Mutating an antibody against a MoaD family protein

The target is a MoaD family protein from Acidilobus. Members of this family are small sulfur carriers, best known for their part in making the molybdenum cofactor. The site lies across several strands and their neighboring loops, and the binder is an antibody Fv made of a VH and a VL chain.

Target sequence: MRVTVLFGGQLAEAAGVHREELELPEGSSLADLLGELGRIHGPRLTSAMAGRVLVLVNGRSAEPSRAGEVRLSDGDFISILPPVSGGLT

Starting design: VH: QVQLQQSGPRLVRPSQTLSLTCAISGDSISSRNKEWSWIRQSPSRGLEWLGRTTWRGRWYDDYAVSVKSRITVNPDTSRNQFTLQLNSVTPEDTALYYCARVINLGGRPRFAFAYWGQGTLVTVSS VL: QSALTQPASVSGSPGQSITISCTGTSSDVGFADFVSWYQQHPDKAPKVLLYEVSERPSGVSSRFSGSKSGNTASLTISGLQAEDQADYHCSSIDFFFRWVFGGGTKLTVL

A model of the two together, with the target as the first chain:
């Protein structure tokens, strides 16, 4: 299955791109995706994500503690944003 | 190929519920990863996205913040259509209402509305 | 305030090129490459001209091109024709996968 990842703010600088498409095994979770992003982009991205980040699946917030329970589907759209005061959610 | 045909009343009284229907031909409402949206247009606000429904193994519904407390968008798979319900309308809800669908390439949305209904002008007035 | 900013009107003569701007924020236009452009003739529904900043759907003339820099996207119409006289709308998706539209631009061909 193929998913699209978007990086907002300083996360885009850390990843070196604003957007990328990733191929994942069918039935992959959000946790699997986050792990793969860490593998692809290395410490620049994982350090930038070490603080609290906002993760959205198709515009819906996902709790980091439940990322392994969030199943992804073909064509899913994942946004990863740095934390902001007041929240955008 | 894909065609969207709208129906519903053109006059609604304040405090009532505005209900519109969008019938789909040339595609299925249950097609995966296709966004079925309602958009309205007025001289003062231009085009304004209201909400959508999408099939991705279950129905996902998303709404604009400005109307989130009053809006429901419902798929109807048996009739291959989707509806807009907007509760507690005021004259500010007077607009030309469109249903629309996003372009799909390779089963993935491409973030633009390629298919539009004919439009329904709804007047909210006593 | 999530509306994108477009000029209210622009004009040009047949054969000229014109450009219409669409300015948003880092939360929408500046966030990703999901800007789309629509042409709307009187009494008709909008018709998509461009998606993903610069991509043309099948059947849209190569006279229509798009670009983006920072929080501003641009639609350029080259070889202006009388039929191009219409309203033009830009749109983007924000962080929350919600659509934002510009206020529209009226193009007059003189």
């Amino acid at each position: 299955m193929r998913v699209t990842v978007l990086f907002g703010g300083q996360l885009a600088e850390a990843a070196g791109v604003h957007r990328e498409e990733l191929e994942l095994p069918e039935g992959s979770s959000l946790a699997d995706l986050l792990g793969e992003l860490g593998r692809i982009h290395g410490p620049r991205l994982t350090s930038a994500m070490a603080g609290r980040v906002l993760v959205l699946v198709n515009g819906r917030s996902a709790e980091p503690s439940r990322a392994g329970e969030v199943r992804l589907s073909d064509g899913d759209f994942i946004s990863i944003l740095p934390p902001v005061s007041g929240g955008l959610t | 190929q894909v065609q969207l045909q709208q129906s519903g009343p053109r006059l609604v009284r304040p405090s009532q519920t505005l209900s519109l229907t969008c019938a789909i031909s040339g595609d299925s409402i249950s097609s995966r990863n296709k966004e079925w949206s309602w958009i309205r247009q007025s001289p003062s606000r231009g085009l304004e996205w209201l909400g959508r429904t999408t099939w991705r193994g279950r129905w996902y519904d998303d709404y604009a913040v400005s109307v989130k407390s009053r809006i429901t968008v419902n798929p109807d798979t048996s009739r291959n259509q989707f509806t807009l319900q907007l509760n507690s309308v005021t004259p500010e809800d007077t607009a030309l209402y469109y249903c629309a669908r996003v372009i799909n390439l390779g089963g993935r949305p491409r973030f633009a509305f390629a298919y539009w209904g004919q439009g329904t002008l709804v007047t909210v007035s006593s | 305030q999530s509306a994108l900013t477009q000029p209210a009107s622009v004009s040009g003569s047949p054969g000229q090129s014109i450009t219409i701007s669409c300015t948003g924020t880092s939360s929408d236009v500046g966030f990703a490459d999901f800007v789309s452009w629509y042409q709307q003739h009187p009494d008709k529904a909008p018709k998509v001209l461009l998606y993903e900043v610069s991509e043309r759907p099948s059947g849209v003339s190569s006279r229509f091109s798009g670009s983006k820099s920072g929080n501003t996207a641009s639609l350029t119409i080259s070889g202006l024709q009388a039929e191009d006289q219409a309203d033009y709308h830009c749109s983007s998706i924000d962080f929350f996968f919600r659509w934002v539209f510009g206020g529209g631009t009226k193009l007059t061909v003189l």

On the target, the strands contribute L6, R19, L56, F77, S79 and L81 to the site, and the loops add N58, G59, R60, S73, D74, G75, D76 and L88. Antibody residues are marked VH or VL and numbered sequentially along each chain, while unmarked residues belong to the target.

All structures and binding changes here are computed by a model, not measured. Each candidate is made from the baseline, the best design so far, and compared with it.

Candidate 1. The mutation is Y to E at VH position 60, in CDR-H2, and computed binding goes up sharply. The model cannot place the starting design reliably on the target, so there are no old contacts to compare. The new glutamate lies against target R60 and forms a salt bridge with it. Pairing an acid with this positive loop residue plausibly helps fix the antibody in one orientation. This becomes the baseline.

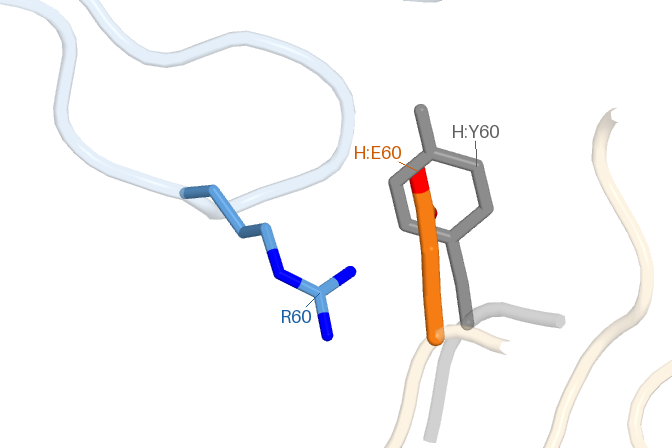
Y to E at VH position 60 beside target R60, with the old side chain in gray, the new one in orange and the target in blue. The close-ups each come from a single predicted structure, whose polar contacts are dashed; a bond that most other predictions lack is treated as absent in the text.

Candidate 2. F to W at VL position 97, in CDR-L3, is strongly disfavored by the calculation. The phenylalanine sits against target L6, N58, G59 and F77, where strands and a loop meet. With tryptophan, the complex no longer has a dependable predicted arrangement. Both side chains are aromatic, so the larger ring system is probably too bulky for this spot.

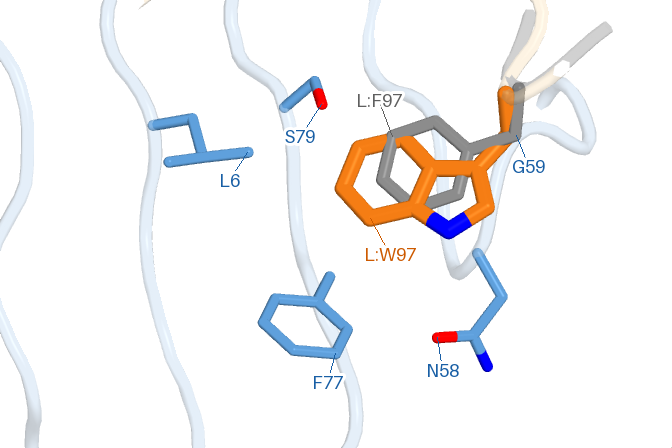
F to W at VL position 97, with target L6, N58, G59, F77 and S79.

Candidate 3. With F to Y at VL position 31, in CDR-L1, the design ranks higher. The ring keeps its contacts with target L6 and L81, and the tyrosine adds a hydrogen bond to S79. Elsewhere, VH R108 gains a salt bridge with target D74, so the benefit could come from either new interaction. The tyrosine is carried forward.

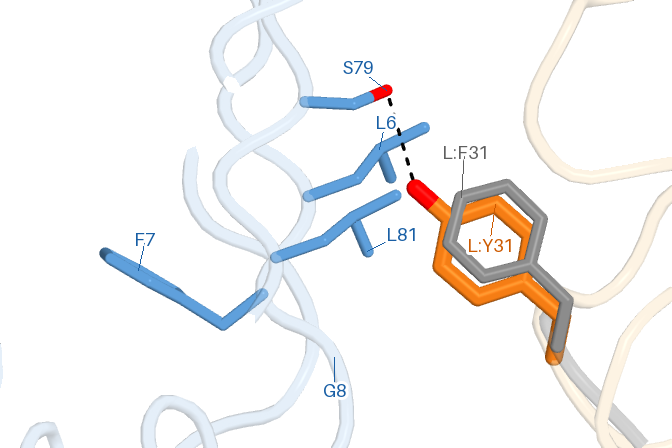
F to Y at VL position 31, with target L6, F7, G8, S79 and L81.

Candidate 4. Changing R to H at VH position 108, in CDR-H3, sends computed binding far down. The arginine has mixed surroundings: it rests against target R2, which shares its positive charge, but also pairs with D74. Histidine, shorter and mostly neutral, keeps the R2 contact and loses the salt bridge. That loss may explain the drop, even though VL E52 picks up a salt bridge with target R19.

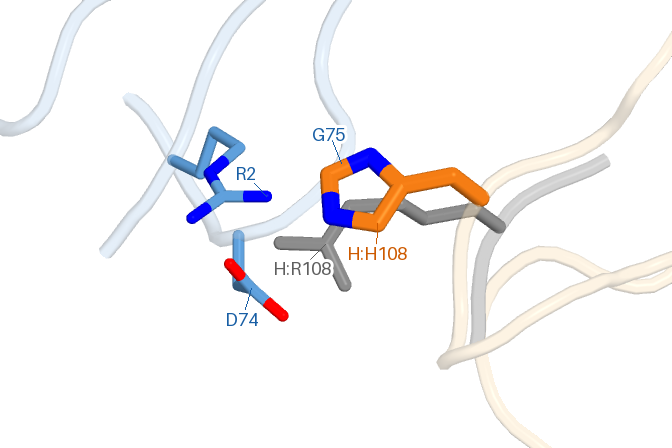
R to H at VH position 108, with target R2, D74 and G75.

Candidate 5. Two mutations come together, R to I at VH position 108 and F to I at VL position 95 in CDR-L3, and the calculation favors the pair. VH I108 gives up the D74 salt bridge, but it touches target R2 without charge repulsion and also reaches F77. That hydrophobic contact, which histidine lacks, may make up for the lost bridge. VL I95 stays against target L81 and trades V84 for L88. In addition, VH G106 gains a backbone hydrogen bond to R2, and VH R56 replaces VH R58 as the positive charge near target R60. Neither mutation can be credited alone, and both enter the baseline.

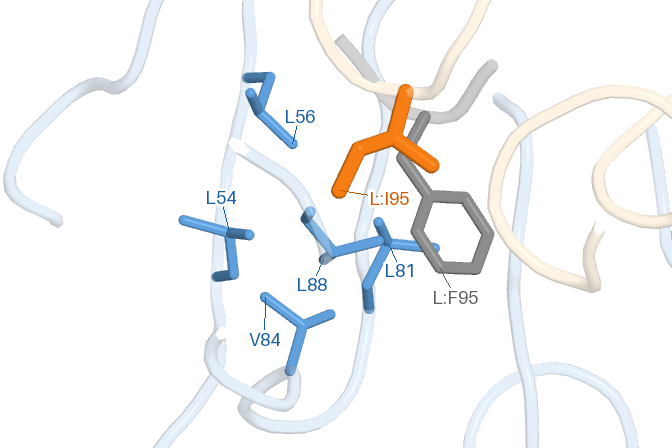
F to I at VL position 95, with target L54, L56, L81, V84 and L88.

Candidate 6. Combining D to Q at VH position 61, in CDR-H2, with I to K at VL position 95 gives a design that ranks much lower. The hydrogen bond from VH position 61 to target R60 involves the backbone and survives. VL K95 still meets L81 but loses L88, while VL F96 gains a contact with T89. A charged lysine among leucines is the likelier cause, though the paired mutations leave that unproven.

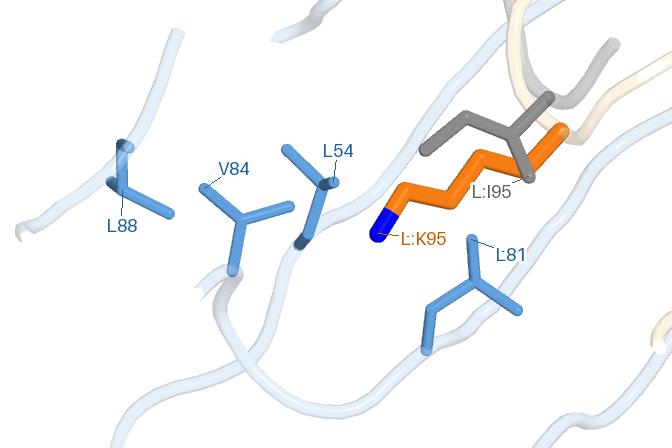
I to K at VL position 95, with target L54, L81, V84 and L88.

Candidate 7. Computed binding goes down with F to G at VL position 34, in CDR-L1. The phenylalanine covers target L6 and F77, whereas glycine has no side chain and makes no lasting contact. The backbone hydrogen bond from VH G106 to R2 also disappears. The mutation probably uncovers hydrophobic surface, and it may loosen the loop as well.

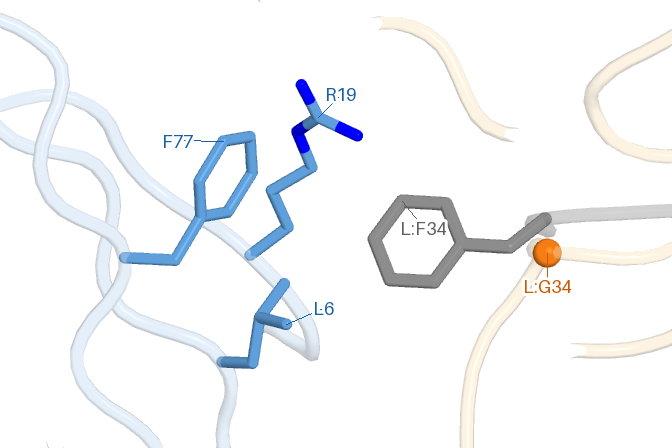
F to G at VL position 34, with target L6, R19 and F77.

Candidate 8. Y to F at VL position 31 restores the starting residue and is favored by the calculation. The hydrogen bond to target S79 gives way to simple packing against that serine, and the L6 and L81 contacts remain. This reverses the preference seen in candidate 3, but the baseline has changed: VH R108, whose salt bridge accompanied the tyrosine, is gone. The value of the hydroxyl therefore seems to depend on the rest of the interface. Phenylalanine goes into the baseline.

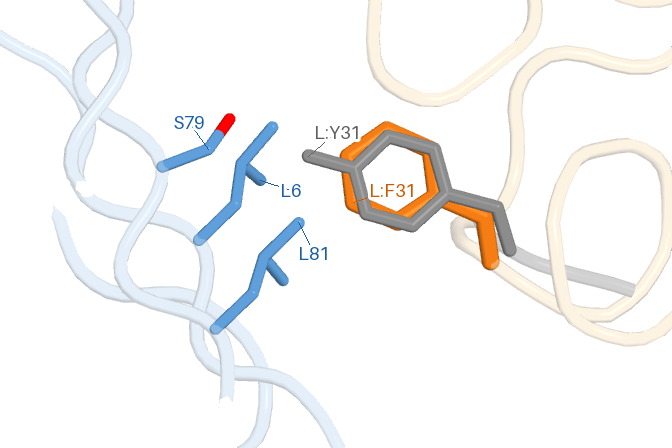
Y to F at VL position 31, with target L6, S79 and L81.

Candidate 9. After E to Q at VL position 52, in CDR-L2, the design ranks far lower. Both side chains only graze target R19, and the other change is a new hydrogen bond from VH N33 to the backbone of D74. These contacts do not explain so large a drop. One possibility is that the glutamate attracts R19 at a distance, which a neutral amide cannot do in the same way.

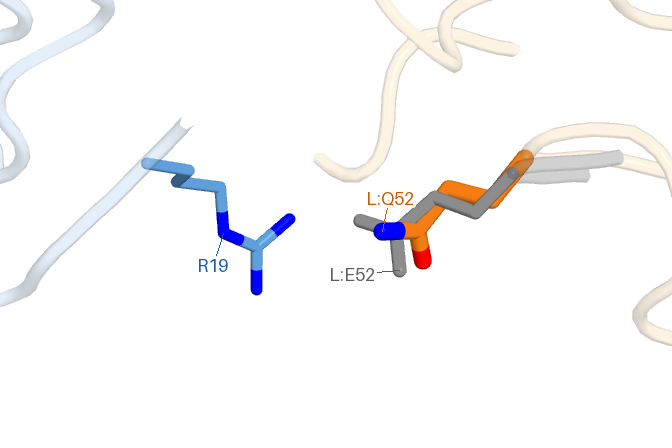
E to Q at VL position 52, with target R19.

Candidate 10. The calculation disfavors F to A at VL position 96, in CDR-L3. Phenylalanine presses against target L56 and L88, while alanine only brushes G59 and L88. A methyl group appears too short to fill the space beside these leucines.

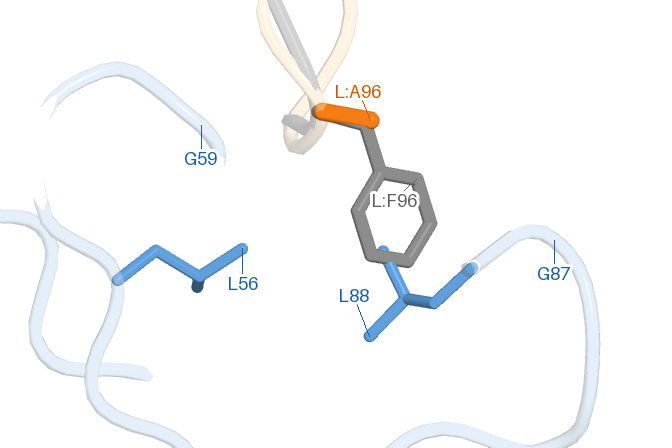
F to A at VL position 96, with target L56, G59, G87 and L88.

Candidate 11. F to L at VL position 97 brings computed binding down. Leucine holds on to the loop residues N58 and G59 but no longer reaches L6 and F77 on the strands. New contacts elsewhere do not make up the difference: VH N33 bonds to the D74 backbone, VH R110 pairs with E21, and VL F31 touches G8. Taken with the tryptophan result, this suggests a space that suits the size and shape of phenylalanine.

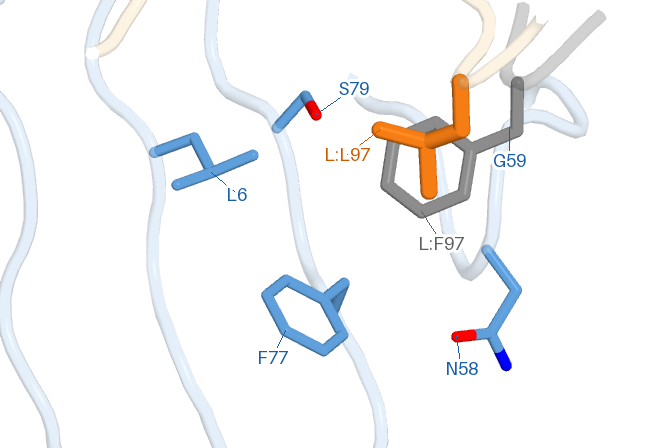
F to L at VL position 97, with target L6, N58, G59, F77 and S79.

Candidate 12. R to N at VH position 56, in CDR-H2, together with F to L at VH position 111, in CDR-H3, is heavily disfavored. VH R56 lies against target N58, close to the like charge of R60, and the asparagine instead hydrogen bonds to S73. VH L111 loses the phenylalanine's contact with F77. VH I108 also leaves F77, and the framework residue VH D62 loses its salt bridge with R60. Charges around target R19 look more comfortable, as VL E52 pairs with it and VH R110 is no longer close. The losses at F77 and R60 seem to outweigh that, but the cost cannot be divided between the mutations.

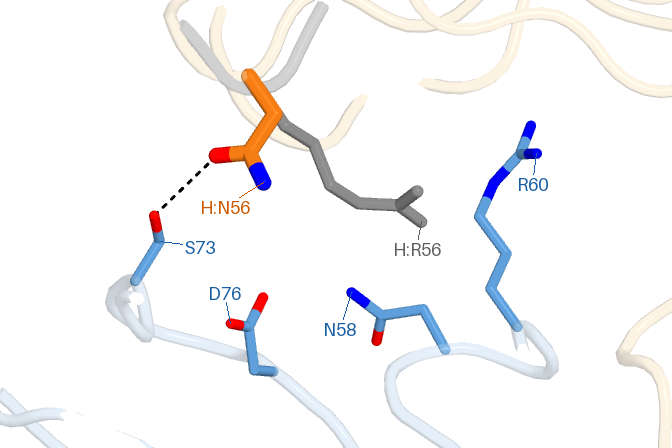
R to N at VH position 56, with target N58, R60, S73 and D76.

Candidate 13. On its own, R to Y at VH position 56 ranks far below the baseline. Tyrosine keeps the N58 contact and removes a positive charge near target R60, and VL E52 gains its salt bridge with R19. However, the bridge between VH D62 and R60 is lost, as it is in candidate 12. The arginine may help organize the acidic residues around R60, so a nearby like charge is not always worth removing.

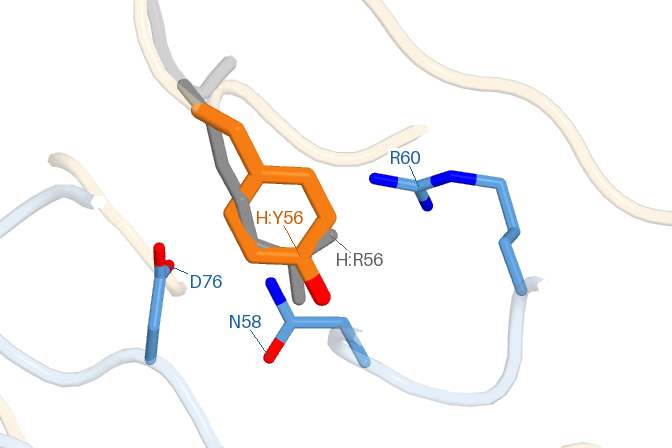
R to Y at VH position 56, with target N58, R60 and D76.

Candidate 14. R to I at VL position 98, in CDR-L3, leaves computed binding essentially unchanged. Neither side chain has a persistent contact with the target, which probably explains the tolerance. Elsewhere, VH I108 picks up contact with R2 and VL F96 loses contact with L88. The baseline keeps its arginine.

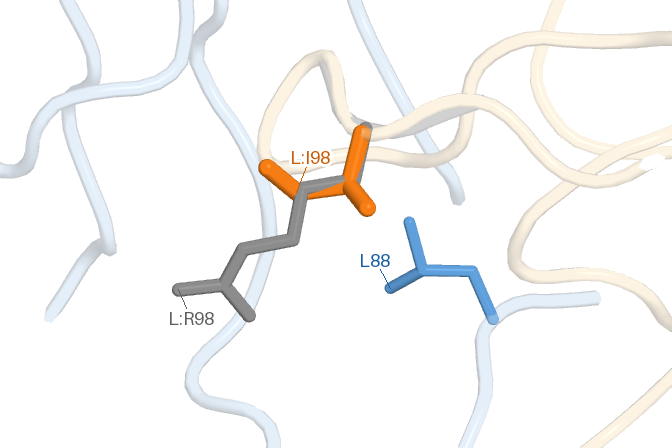
R to I at VL position 98, with target L88.

Candidate 15. With F to A at VL position 31, computed binding falls steeply. The phenylalanine spans target L6, S79 and L81, and without it the model finds no trustworthy placement for the antibody. Phenylalanine and tyrosine have each been preferred here, so their shared ring is likely what matters most.

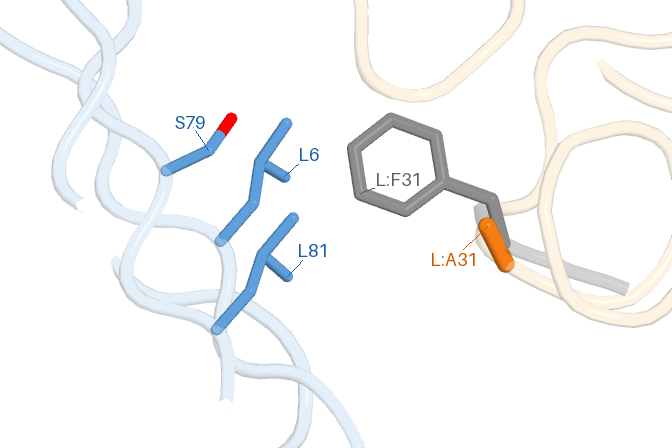
F to A at VL position 31, with the variant laid onto the baseline's pose beside target L6, S79 and L81.

Candidate 16. D to E at VH position 61 ranks about level with the baseline. The side chain grows by one carbon and keeps its charge, and the backbone hydrogen bond to target R60 remains. Such a bond should depend little on side chain length. Whether the charge matters is unresolved, since glutamine appears here only alongside another mutation.

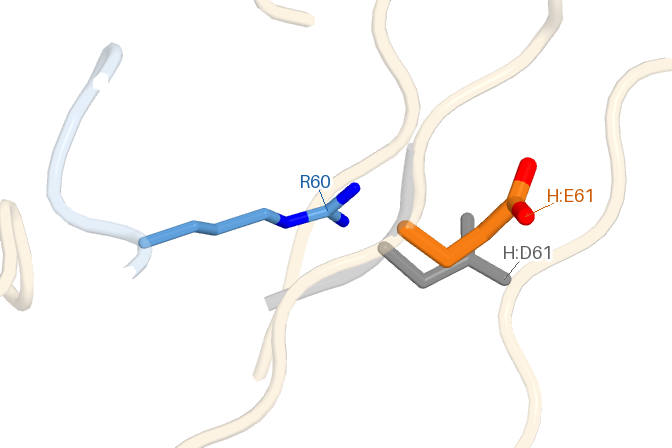
D to E at VH position 61, with target R60.

Candidate 17. The mutation F to D at VL position 96 ranks lower. Firm contact with target L56 and L88 fades to glancing contact with L56, G59 and L88, while VH N33 gains a hydrogen bond to the D74 backbone. Aspartate is a poor chemical partner for leucines, but alanine is also disfavored, so the missing hydrophobic bulk is the simplest explanation for both.

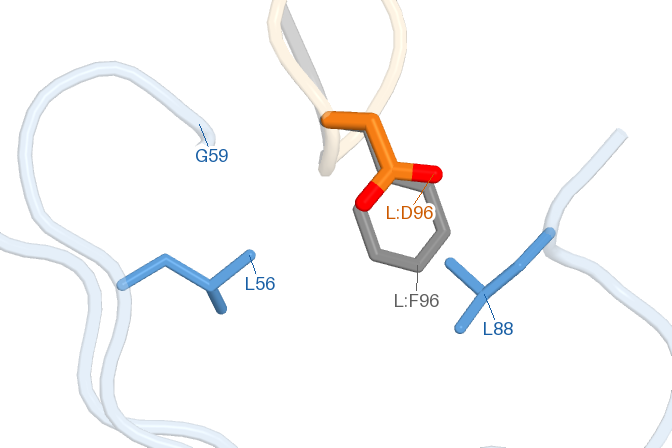
F to D at VL position 96, with target L56, G59 and L88.

The best design overall is candidate 8, which ranks far higher than the start and has a confidently predicted interface. It carries Y to E at VH position 60, R to I at VH position 108 and F to I at VL position 95.

Final design: VH: QVQLQQSGPRLVRPSQTLSLTCAISGDSISSRNKEWSWIRQSPSRGLEWLGRTTWRGRWEDDYAVSVKSRITVNPDTSRNQFTLQLNSVTPEDTALYYCARVINLGGIPRFAFAYWGQGTLVTVSS VL: QSALTQPASVSGSPGQSITISCTGTSSDVGFADFVSWYQQHPDKAPKVLLYEVSERPSGVSSRFSGSKSGNTASLTISGLQAEDQADYHCSSIDIFFRWVFGGGTKLTVL

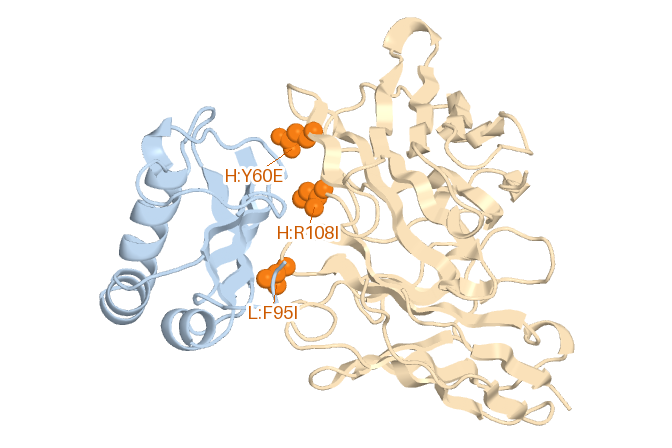
The whole final complex, with the target in pale blue, the binder in pale orange and the side chains that differ from the start as orange spheres.

The predictions favor a binder that covers the target's hydrophobic strands with well fitted nonpolar side chains. VL F31, VL F34 and VL F97 gather around L6, and VL F96 lies against L56 and L88. VH I108, VH P109 and VH F111 meet F77, while VL I95 rests on L81. Aromatic rings are preferred at VL positions 31, 34, 96 and 97, and the two isoleucines are supported as a pair.

At target R60, the predictions favor acidic partners: salt bridges from VH E60 and VH D62, plus a backbone hydrogen bond from VH position 61, where D or E serves. They also favor keeping VH R56 and VL E52, whose direct contacts understate their apparent value. The changes to avoid are shrinking the VL rings, enlarging VL F97 to tryptophan, putting histidine at VH position 108 and, probably, placing charged side chains against the target's leucines.